Designing a minibinder against a bacterial phosphatase family protein

A tyrosine with a proline close on either side marks the site, a largely loop-built surface on a bacterial protein of the low molecular weight phosphatase family. The binder is a helical miniprotein of 93 residues. No affinity measurements stand behind what follows, and every structure and outcome is a computed prediction.

Target: MSALEGSDHHDVFSDARPLVLFVCTHNSARSQLAEGLLRQKYGARYRAESAGTVARGVHPLAAEALQAVGIDASAHTSKTIESLGDLTPDVVVTVCDNAREACPYIPAERNLHHAFRDPSAVEGTDDDRRRAFAEVREEIADWLDATFG

Starting binder: QELSEDEYFRLFEGLMEEFDREEKRVKNERLKRRAERMKNWIRRILRHVRQNDNEERNMRELRFHLRNLRRQKRRFRRAQRRERRRRRRRRRQ

Backbone model:
Amino acid sequence: MSALEGSDHHDVFSDARPLVLFVCTHNSARSQLAEGLLRQKYGARYRAESAGTVARGVHPLAAEALQAVGIDASAHTSKTIESLGDLTPDVVVTVCDNAREACPYIPAERNLHHAFRDPSAVEGTDDDRRRAFAEVREEIADWLDATFG
Amino acid sequence: QELSEDEYFRLFEGLMEEFDREEKRVKNERLKRRAERMKNWIRRILRHVRQNDNEERNMRELRFHLRNLRRQKRRFRRAQRRERRRRRRRRRQ
Repeated sequence: MSALEGSDHHDVFSDARPLVLFVCTHNSARSQLAEGLLRQKYGARYRAESAGTVARGVHPLAAEALQAVGIDASAHTSKTIESLGDLTPDVVVTVCDNAREACPYIPAERNLHHAFRDPSAVEGTDDDRRRAFAEVREEIADWLDATFG
Repeated sequence: QELSEDEYFRLFEGLMEEFDREEKRVKNERLKRRAERMKNWIRRILRHVRQNDNEERNMRELRFHLRNLRRQKRRFRRAQRRERRRRRRRRRQ
């Protein structure tokens, strides 16, 4: 039996689904929300990852906003584009204006851009900030439905 | 100190040739697919730069991707060494 390295279980998990990479500057909020939402809504059709030009950690309110719709982000990481290794995305989506300027071209069959507002920049009470994350989450969900649905 | 665009292109083409030779030489199918993906990545980078007139942006792109490709080449070499060790262990059994 030769099912050791690069074996049947690697080939089974060598996933044929197109990879969508979401890019934001810090990989903390918008790209994390997009990764989680794509995986939940369209995971049968797509793999999802996210990265940034710098890594600032997953924003607690992003994780909370995902949890509110049944997405467990405990395995999510904040990471840089350079840290992706040999990942070769099929679709790259830049989700903030700063990432379009700061992000290097990442080769893919499709390169898309849609700027979402920064929910972490909202001033006000804790409830105001939670609401902003929830609103941006829903904006992203709608865009994903229009783009990948 | 800064390489010219032509000098960058030659480096990228050299890397592509290296991955092409490795794709033909390695027996492990996962390593073959990885080498093929790296060649395709390089082709897309070069096409992108050739289609873009912004020289300063192009130079930043080439610097970034050269660093990334050198990192990927090192990772590929490590994977090759692991595969050679596994093959040697199988022969001794």

The binder meets the target through its second and third helices. Each round alters the running best, initially the starting binder, and is judged against it.

1. Problem: Is predicted binding diminished in the R30L/H48R/F64R variant? Solution: Yes, diminished, and the model cannot place it reliably. Binder Arg30 has no steady contact to lose, but His48 rests on target Tyr105, and Phe64 on target Glu82 and Pro104. Trading those rings for charged, flexible arginines may be the cost, though no single change can be blamed.

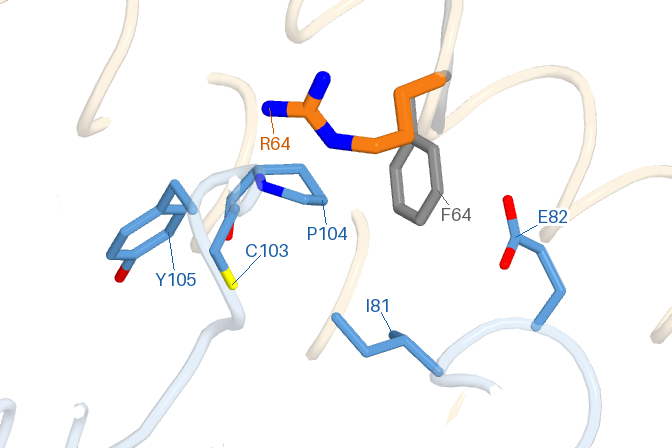
F64R, laid onto the earlier pose near target Glu82, Pro104 and Tyr105, with the old side chain gray, the new one orange and target residues blue. The close-ups each come from a single predicted structure, whose polar contacts are dashed; some don't hold up in repeat predictions, and the text doesn't count them.

2. Problem: Say we engineer R30S into the binder. Gain, loss, or no real change? Solution: No real change is predicted. The pose shifts, but neither arginine nor serine at this second-helix position touches the target steadily. The starting binder stays.

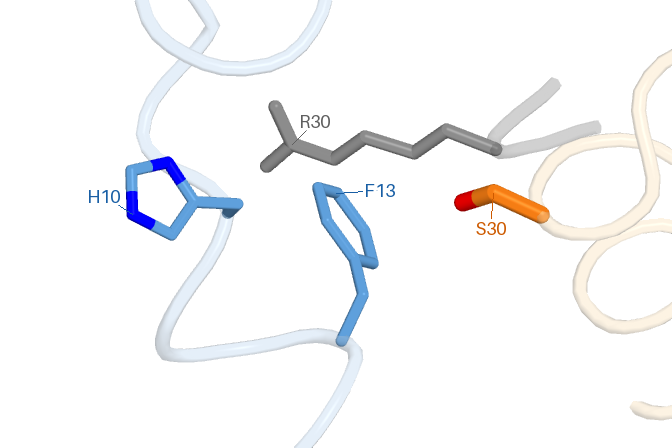
R30S near target His10 and Phe13.

3. Problem: Does R34L weaken or strengthen the modelled grip? Solution: Neither, it is essentially unchanged. This second-helix position swaps a salt bridge with target Asp86 for packing against target Phe13. In the shifted pose, binder Arg37 and Arg44 gain hydrogen bonds to the target backbone, while Arg57 and Phe64 lose some contact. Gains and losses appear to cancel, and the change is not kept.

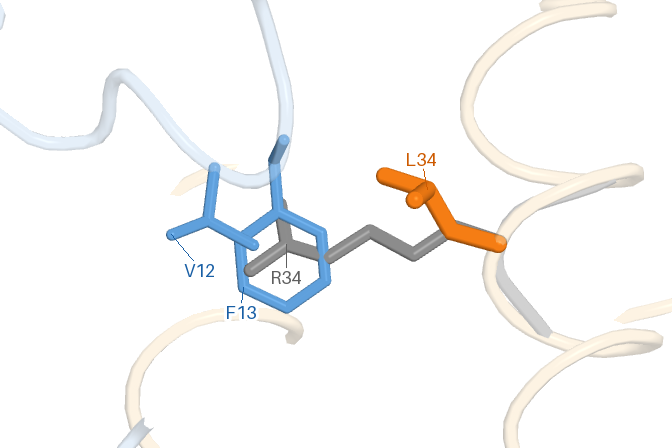
R34L beside target Val12 and Phe13, with the old binder laid onto the new pose.

4. Problem: Would dropping R30L/H48F/R86K from the panel mean missing a better binder? Solution: No, drop it; predicted binding declines and no dependable pose emerges. Of the replaced binder residues, only His48 has a steady partner, target Tyr105. That makes it a suspect, but both losing variants at position 48 also carry R30L, so the cause stays open.

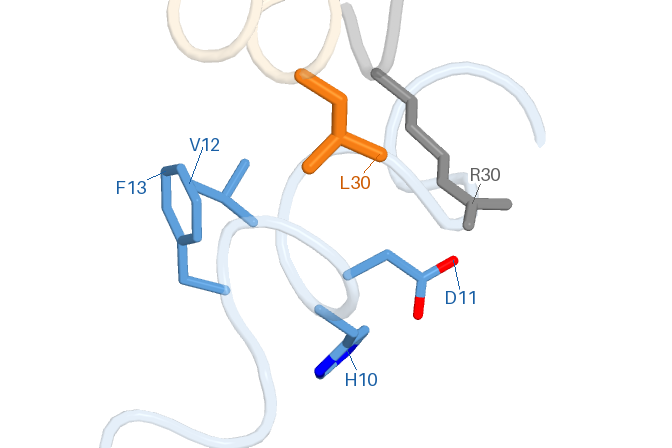
R30L near target His10, Asp11, Val12 and Phe13.

5. Problem: Is predicted binding preserved, improved, or reduced following R33Q/R37M/E61R? Solution: Reduced, with the binder's placement left uncertain. Binder Arg33 has no steady contact, and Arg37 lies against target Thr88. Glu61, on the third helix, packs against target Pro104 and Tyr105 and hydrogen-bonds to the tyrosine's backbone. Reversing its charge could spoil that fit, although the changes are not separated.

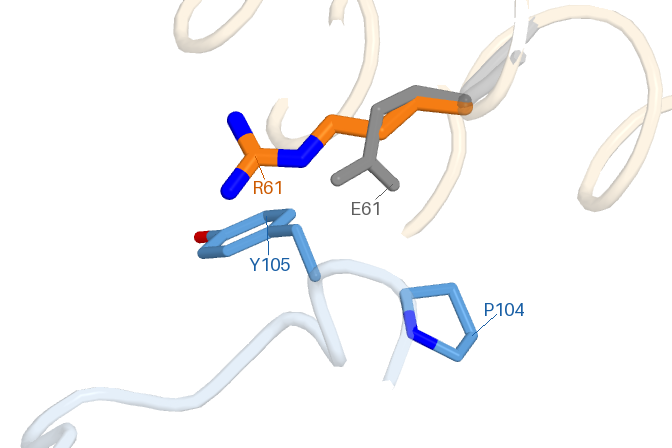
E61R, laid onto the earlier pose beside target Pro104 and Tyr105.

6. Problem: Is R34F an upgrade? Solution: Yes, a large predicted upgrade, and it becomes the running best. The salt bridge to target Asp86 gives way to packing on target Phe13. As the pose shifts, binder Leu31 also meets Phe13, Arg30 bonds to its backbone and Arg37 bonds to that of target Thr88, while Phe64 leaves target Pro104. Leucine reaches Phe13 too without benefit, so the broader aromatic face probably makes the difference.

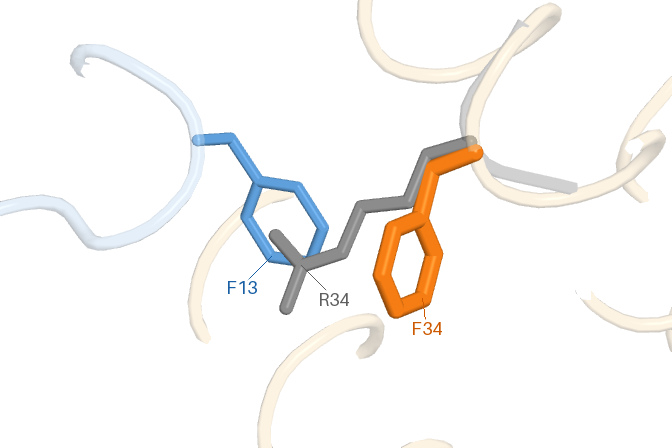
R34F beside target Phe13, with the old binder laid onto the new pose.

7. Problem: Is predicted binding diminished in the W41Y variant? Solution: Yes, greatly, and no trustworthy pose remains. Binder Trp41, on the second helix, spans target Thr88, Pro89, Ile106 and Pro107. Tyrosine's single ring is probably too small to bridge these two stretches of loop.

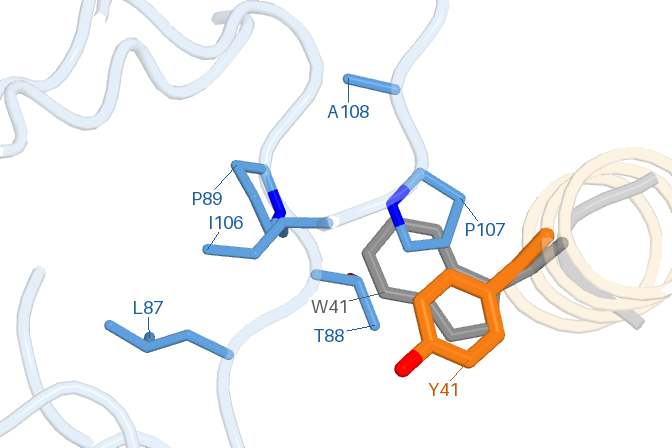
W41Y among target Thr88, Pro89, Ile106 and Pro107.

8. Problem: Say we introduce R30K. Gain, loss, or no real change? Solution: No real change in the prediction, so arginine stays. Binder Arg30 hydrogen-bonds to the backbone of target Phe13 and Ser14, whereas lysine only grazes them, and binder Arg75 slips off Phe13. Those interactions seem to contribute little.

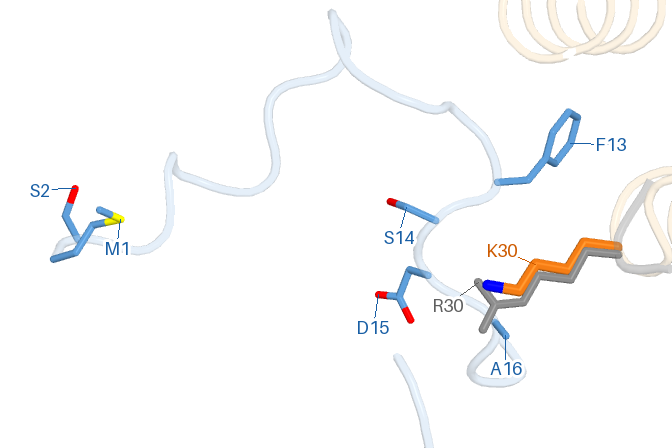
R30K near target Phe13 and Ser14.

9. Problem: Does R44L weaken or strengthen the modelled grip? Solution: It weakens it sharply, leaving the pose unresolved. Binder Arg44, about a helical turn from Trp41, packs against target Tyr105 and Pro107 and hydrogen-bonds to the proline's backbone. Leucine is shorter and cannot donate that bond, which likely matters.

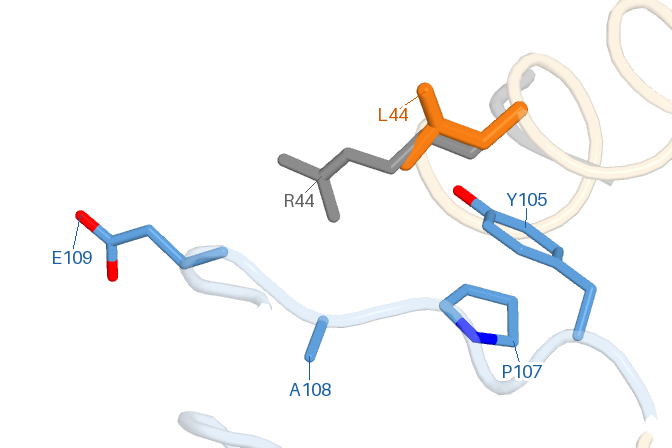
R44L near target Tyr105, Pro107 and Glu109.

10. Problem: Would leaving out R44A mean missing a better binder? Solution: No; predicted binding declines. Alanine still touches target Pro107, but the backbone bond and the Tyr105 contact go. Binder His65 also loses Pro107, and Arg75 and Phe76 lose target Phe13. As with leucine, a nonpolar side chain seems unable to do arginine's job.

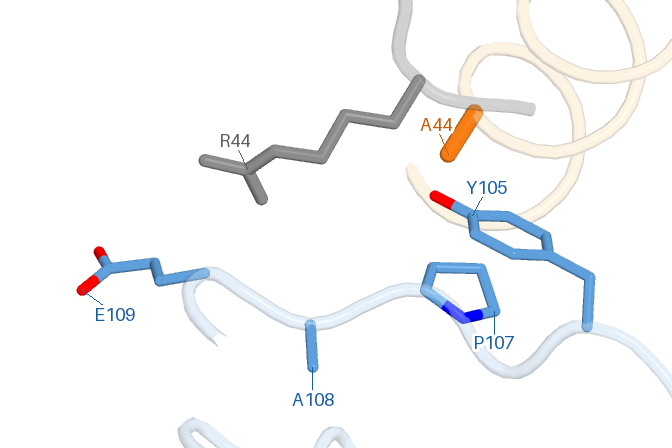
R44A near target Tyr105 and Pro107.

11. Problem: Is predicted binding preserved, improved, or reduced following I45L? Solution: Improved, and the change joins R34F in the running best. Both side chains pack from the second helix onto target Pro107, while binder Arg44 loses target Tyr105 and Arg75 loses target Phe13. These contacts do not explain the gain. Leucine's greater preference for helices may help.

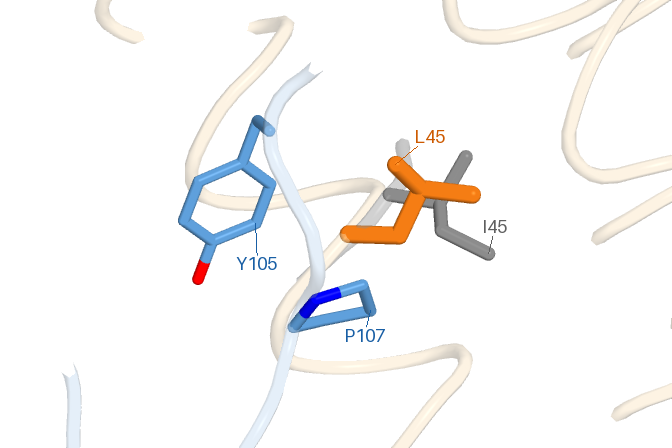
I45L beside target Tyr105 and Pro107.

12. Problem: Is W41H an upgrade? Solution: No, a steep predicted downgrade. Histidine keeps tryptophan's contacts with target Thr88 and Pro107, but binder Arg44 leaves Pro107 for target Glu109, and Gln72 loses Thr88. Binder Arg37 also comes near the like-charged target Arg47. The smaller, more polar ring apparently supports its neighbors poorly.

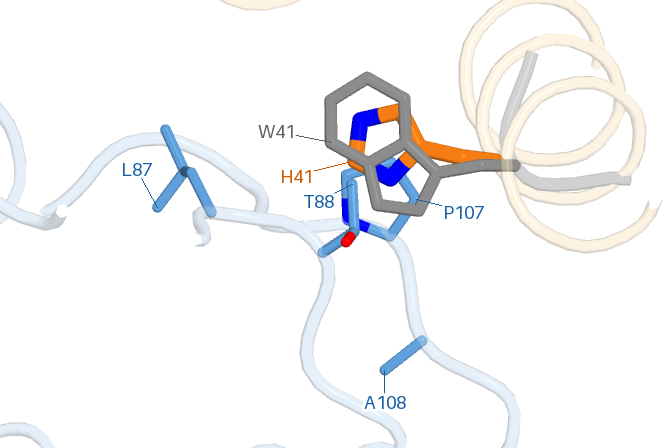
W41H beside target Thr88 and Pro107.

13. Problem: Is predicted binding diminished in the H65Y variant? Solution: Yes, diminished, even though this third-helix position keeps its hydrogen bond to the backbone of target Tyr105 and adds packing on Pro107. Elsewhere, binder Gln72 loses target Thr88 and binder Arg37 approaches target Arg47. The bulkier ring may nudge the binder into a poorer fit.

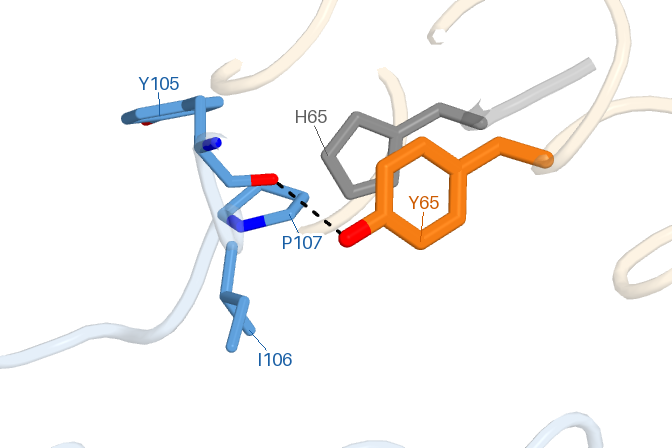
H65Y beside target Tyr105, Ile106 and Pro107.

14. Problem: Say we engineer R60Y/N68A/Q72V into the third helix. Gain, loss, or no real change? Solution: A predicted gain, and all three enter the running best. Where binder Arg60 has no steady partner, tyrosine hydrogen-bonds to target Glu82 and packs on Pro104. Ala68 gives up asparagine's packing and backbone bond at target Leu87, just brushing Gly85 and Asp86. Val72 rests on target Asp86, in place of glutamine's contact with Thr88. Binder Arg75 also reaches Asp86, and Arg82 forms a salt bridge with target Asp11. The new ring and the smaller side chains may let the helix seat better, but the credit cannot be divided.

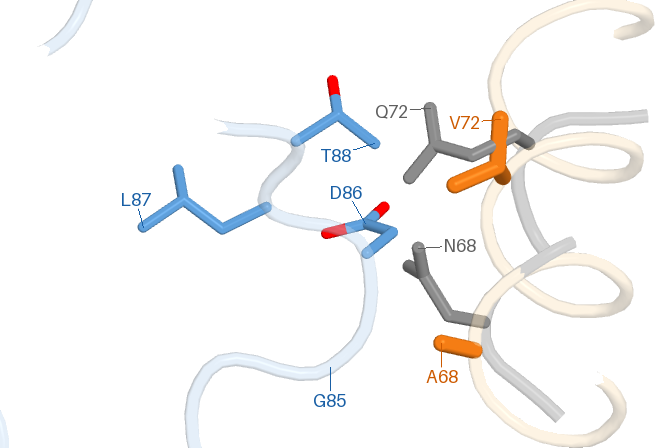
Q72V and N68A along target Gly85, Asp86, Leu87 and Thr88.

15. Problem: Does W41H weaken or strengthen the modelled grip of this running best? Solution: It weakens it severely. Tryptophan covers target Thr88, Pro89, Ile106, Pro107 and Ala108, while histidine reaches only Thr88 and Pro107. Binder Arg44 again loses Pro107, and Tyr60 loses its bond to target Glu82. A new salt bridge from binder Arg67 to Glu82 evidently cannot replace the broad ring's coverage.

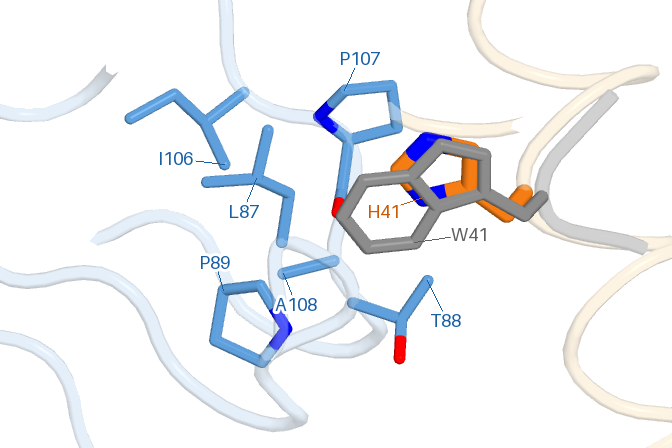
W41H among target Thr88, Pro89, Ile106, Pro107 and Ala108.

16. Problem: Would skipping R44L on this background mean missing a better binder? Solution: No; predicted binding falls. Leucine packs against target Pro107, Ala108 and Glu109, but lacks arginine's backbone bond. The pose shifts, giving binder Arg33 and Phe34 new contacts, while Leu31 loses target Phe13, Arg30 loses Ser14 and Met38 loses Thr88. Wider packing seems a poor substitute for that hydrogen bond.

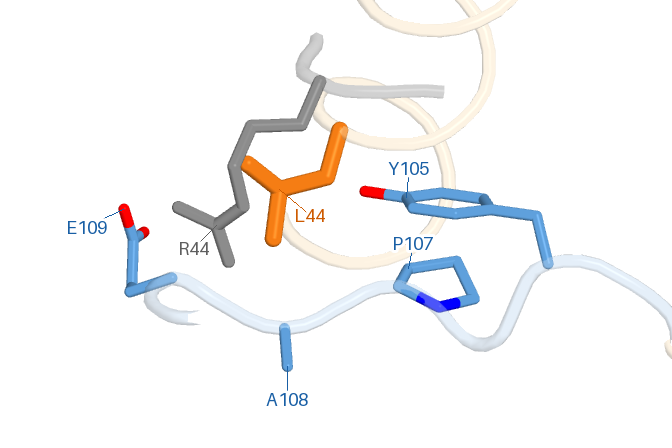
R44L beside target Pro107, Ala108 and Glu109.

17. Problem: Is predicted binding preserved, improved, or reduced following W41R/R44L/Y60K? Solution: Greatly reduced, with no credible placement. The binder gives up Trp41's broad packing, Arg44's bond to target Pro107, and Tyr60's hold on target Glu82 and Pro104. The loss fits earlier results at positions 41 and 44, but says little about Y60K alone.

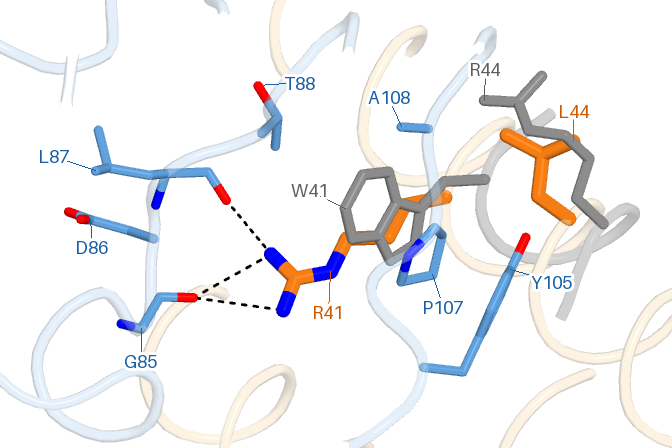
W41R and R44L near target Thr88, Tyr105, Pro107 and Ala108.

The best design overall comes from round 14 and carries R34F/I45L/R60Y/N68A/Q72V. It is predicted to bind far better than the starting binder, with a confidently modelled interface.

Final binder: QELSEDEYFRLFEGLMEEFDREEKRVKNERLKRFAERMKNWIRRLLRHVRQNDNEERNMYELRFHLRALRRVKRRFRRAQRRERRRRRRRRRQ

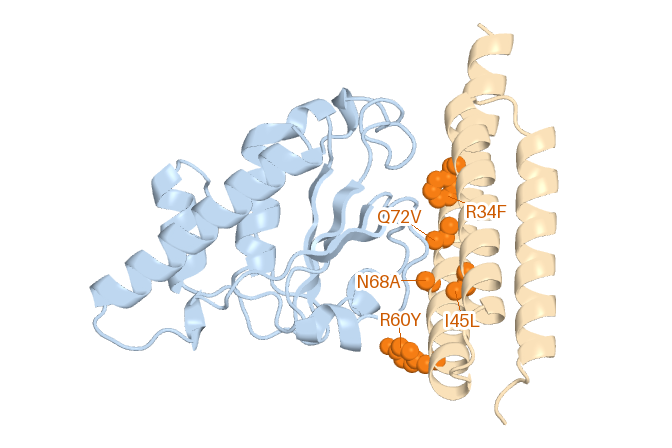
The whole final complex, with the target pale blue, the binder pale orange and side chains that differ from the start as orange spheres.

What does this target want from a binder? The predictions favor a second helix that grips target Pro107, with tryptophan at binder position 41 spanning across to Thr88 and Pro89, arginine at 44 bonding to the backbone, and leucine at 45. They also favor phenylalanine at binder position 34 against target Phe13, which Leu31 and Phe76 help surround.

On the third helix, they favor histidine over tyrosine at 65, and Tyr60, Ala68 and Val72 as a set. Binder His48, Glu61 and Phe64 line the stretch around target Tyr105 and Glu82 and seem worth keeping, though they are changed only in combinations. Binder arginines pair with target Asp8, Asp11, Asp86 and Asp90, but the value of those pairs is not isolated. Binder position 30 is more forgiving, accepting serine or lysine.

The predictions argue against smaller rings at 41 and nonpolar replacements at 44. They also caution against trusting an added contact, as with Tyr65 or Leu44, when the surrounding fit suffers.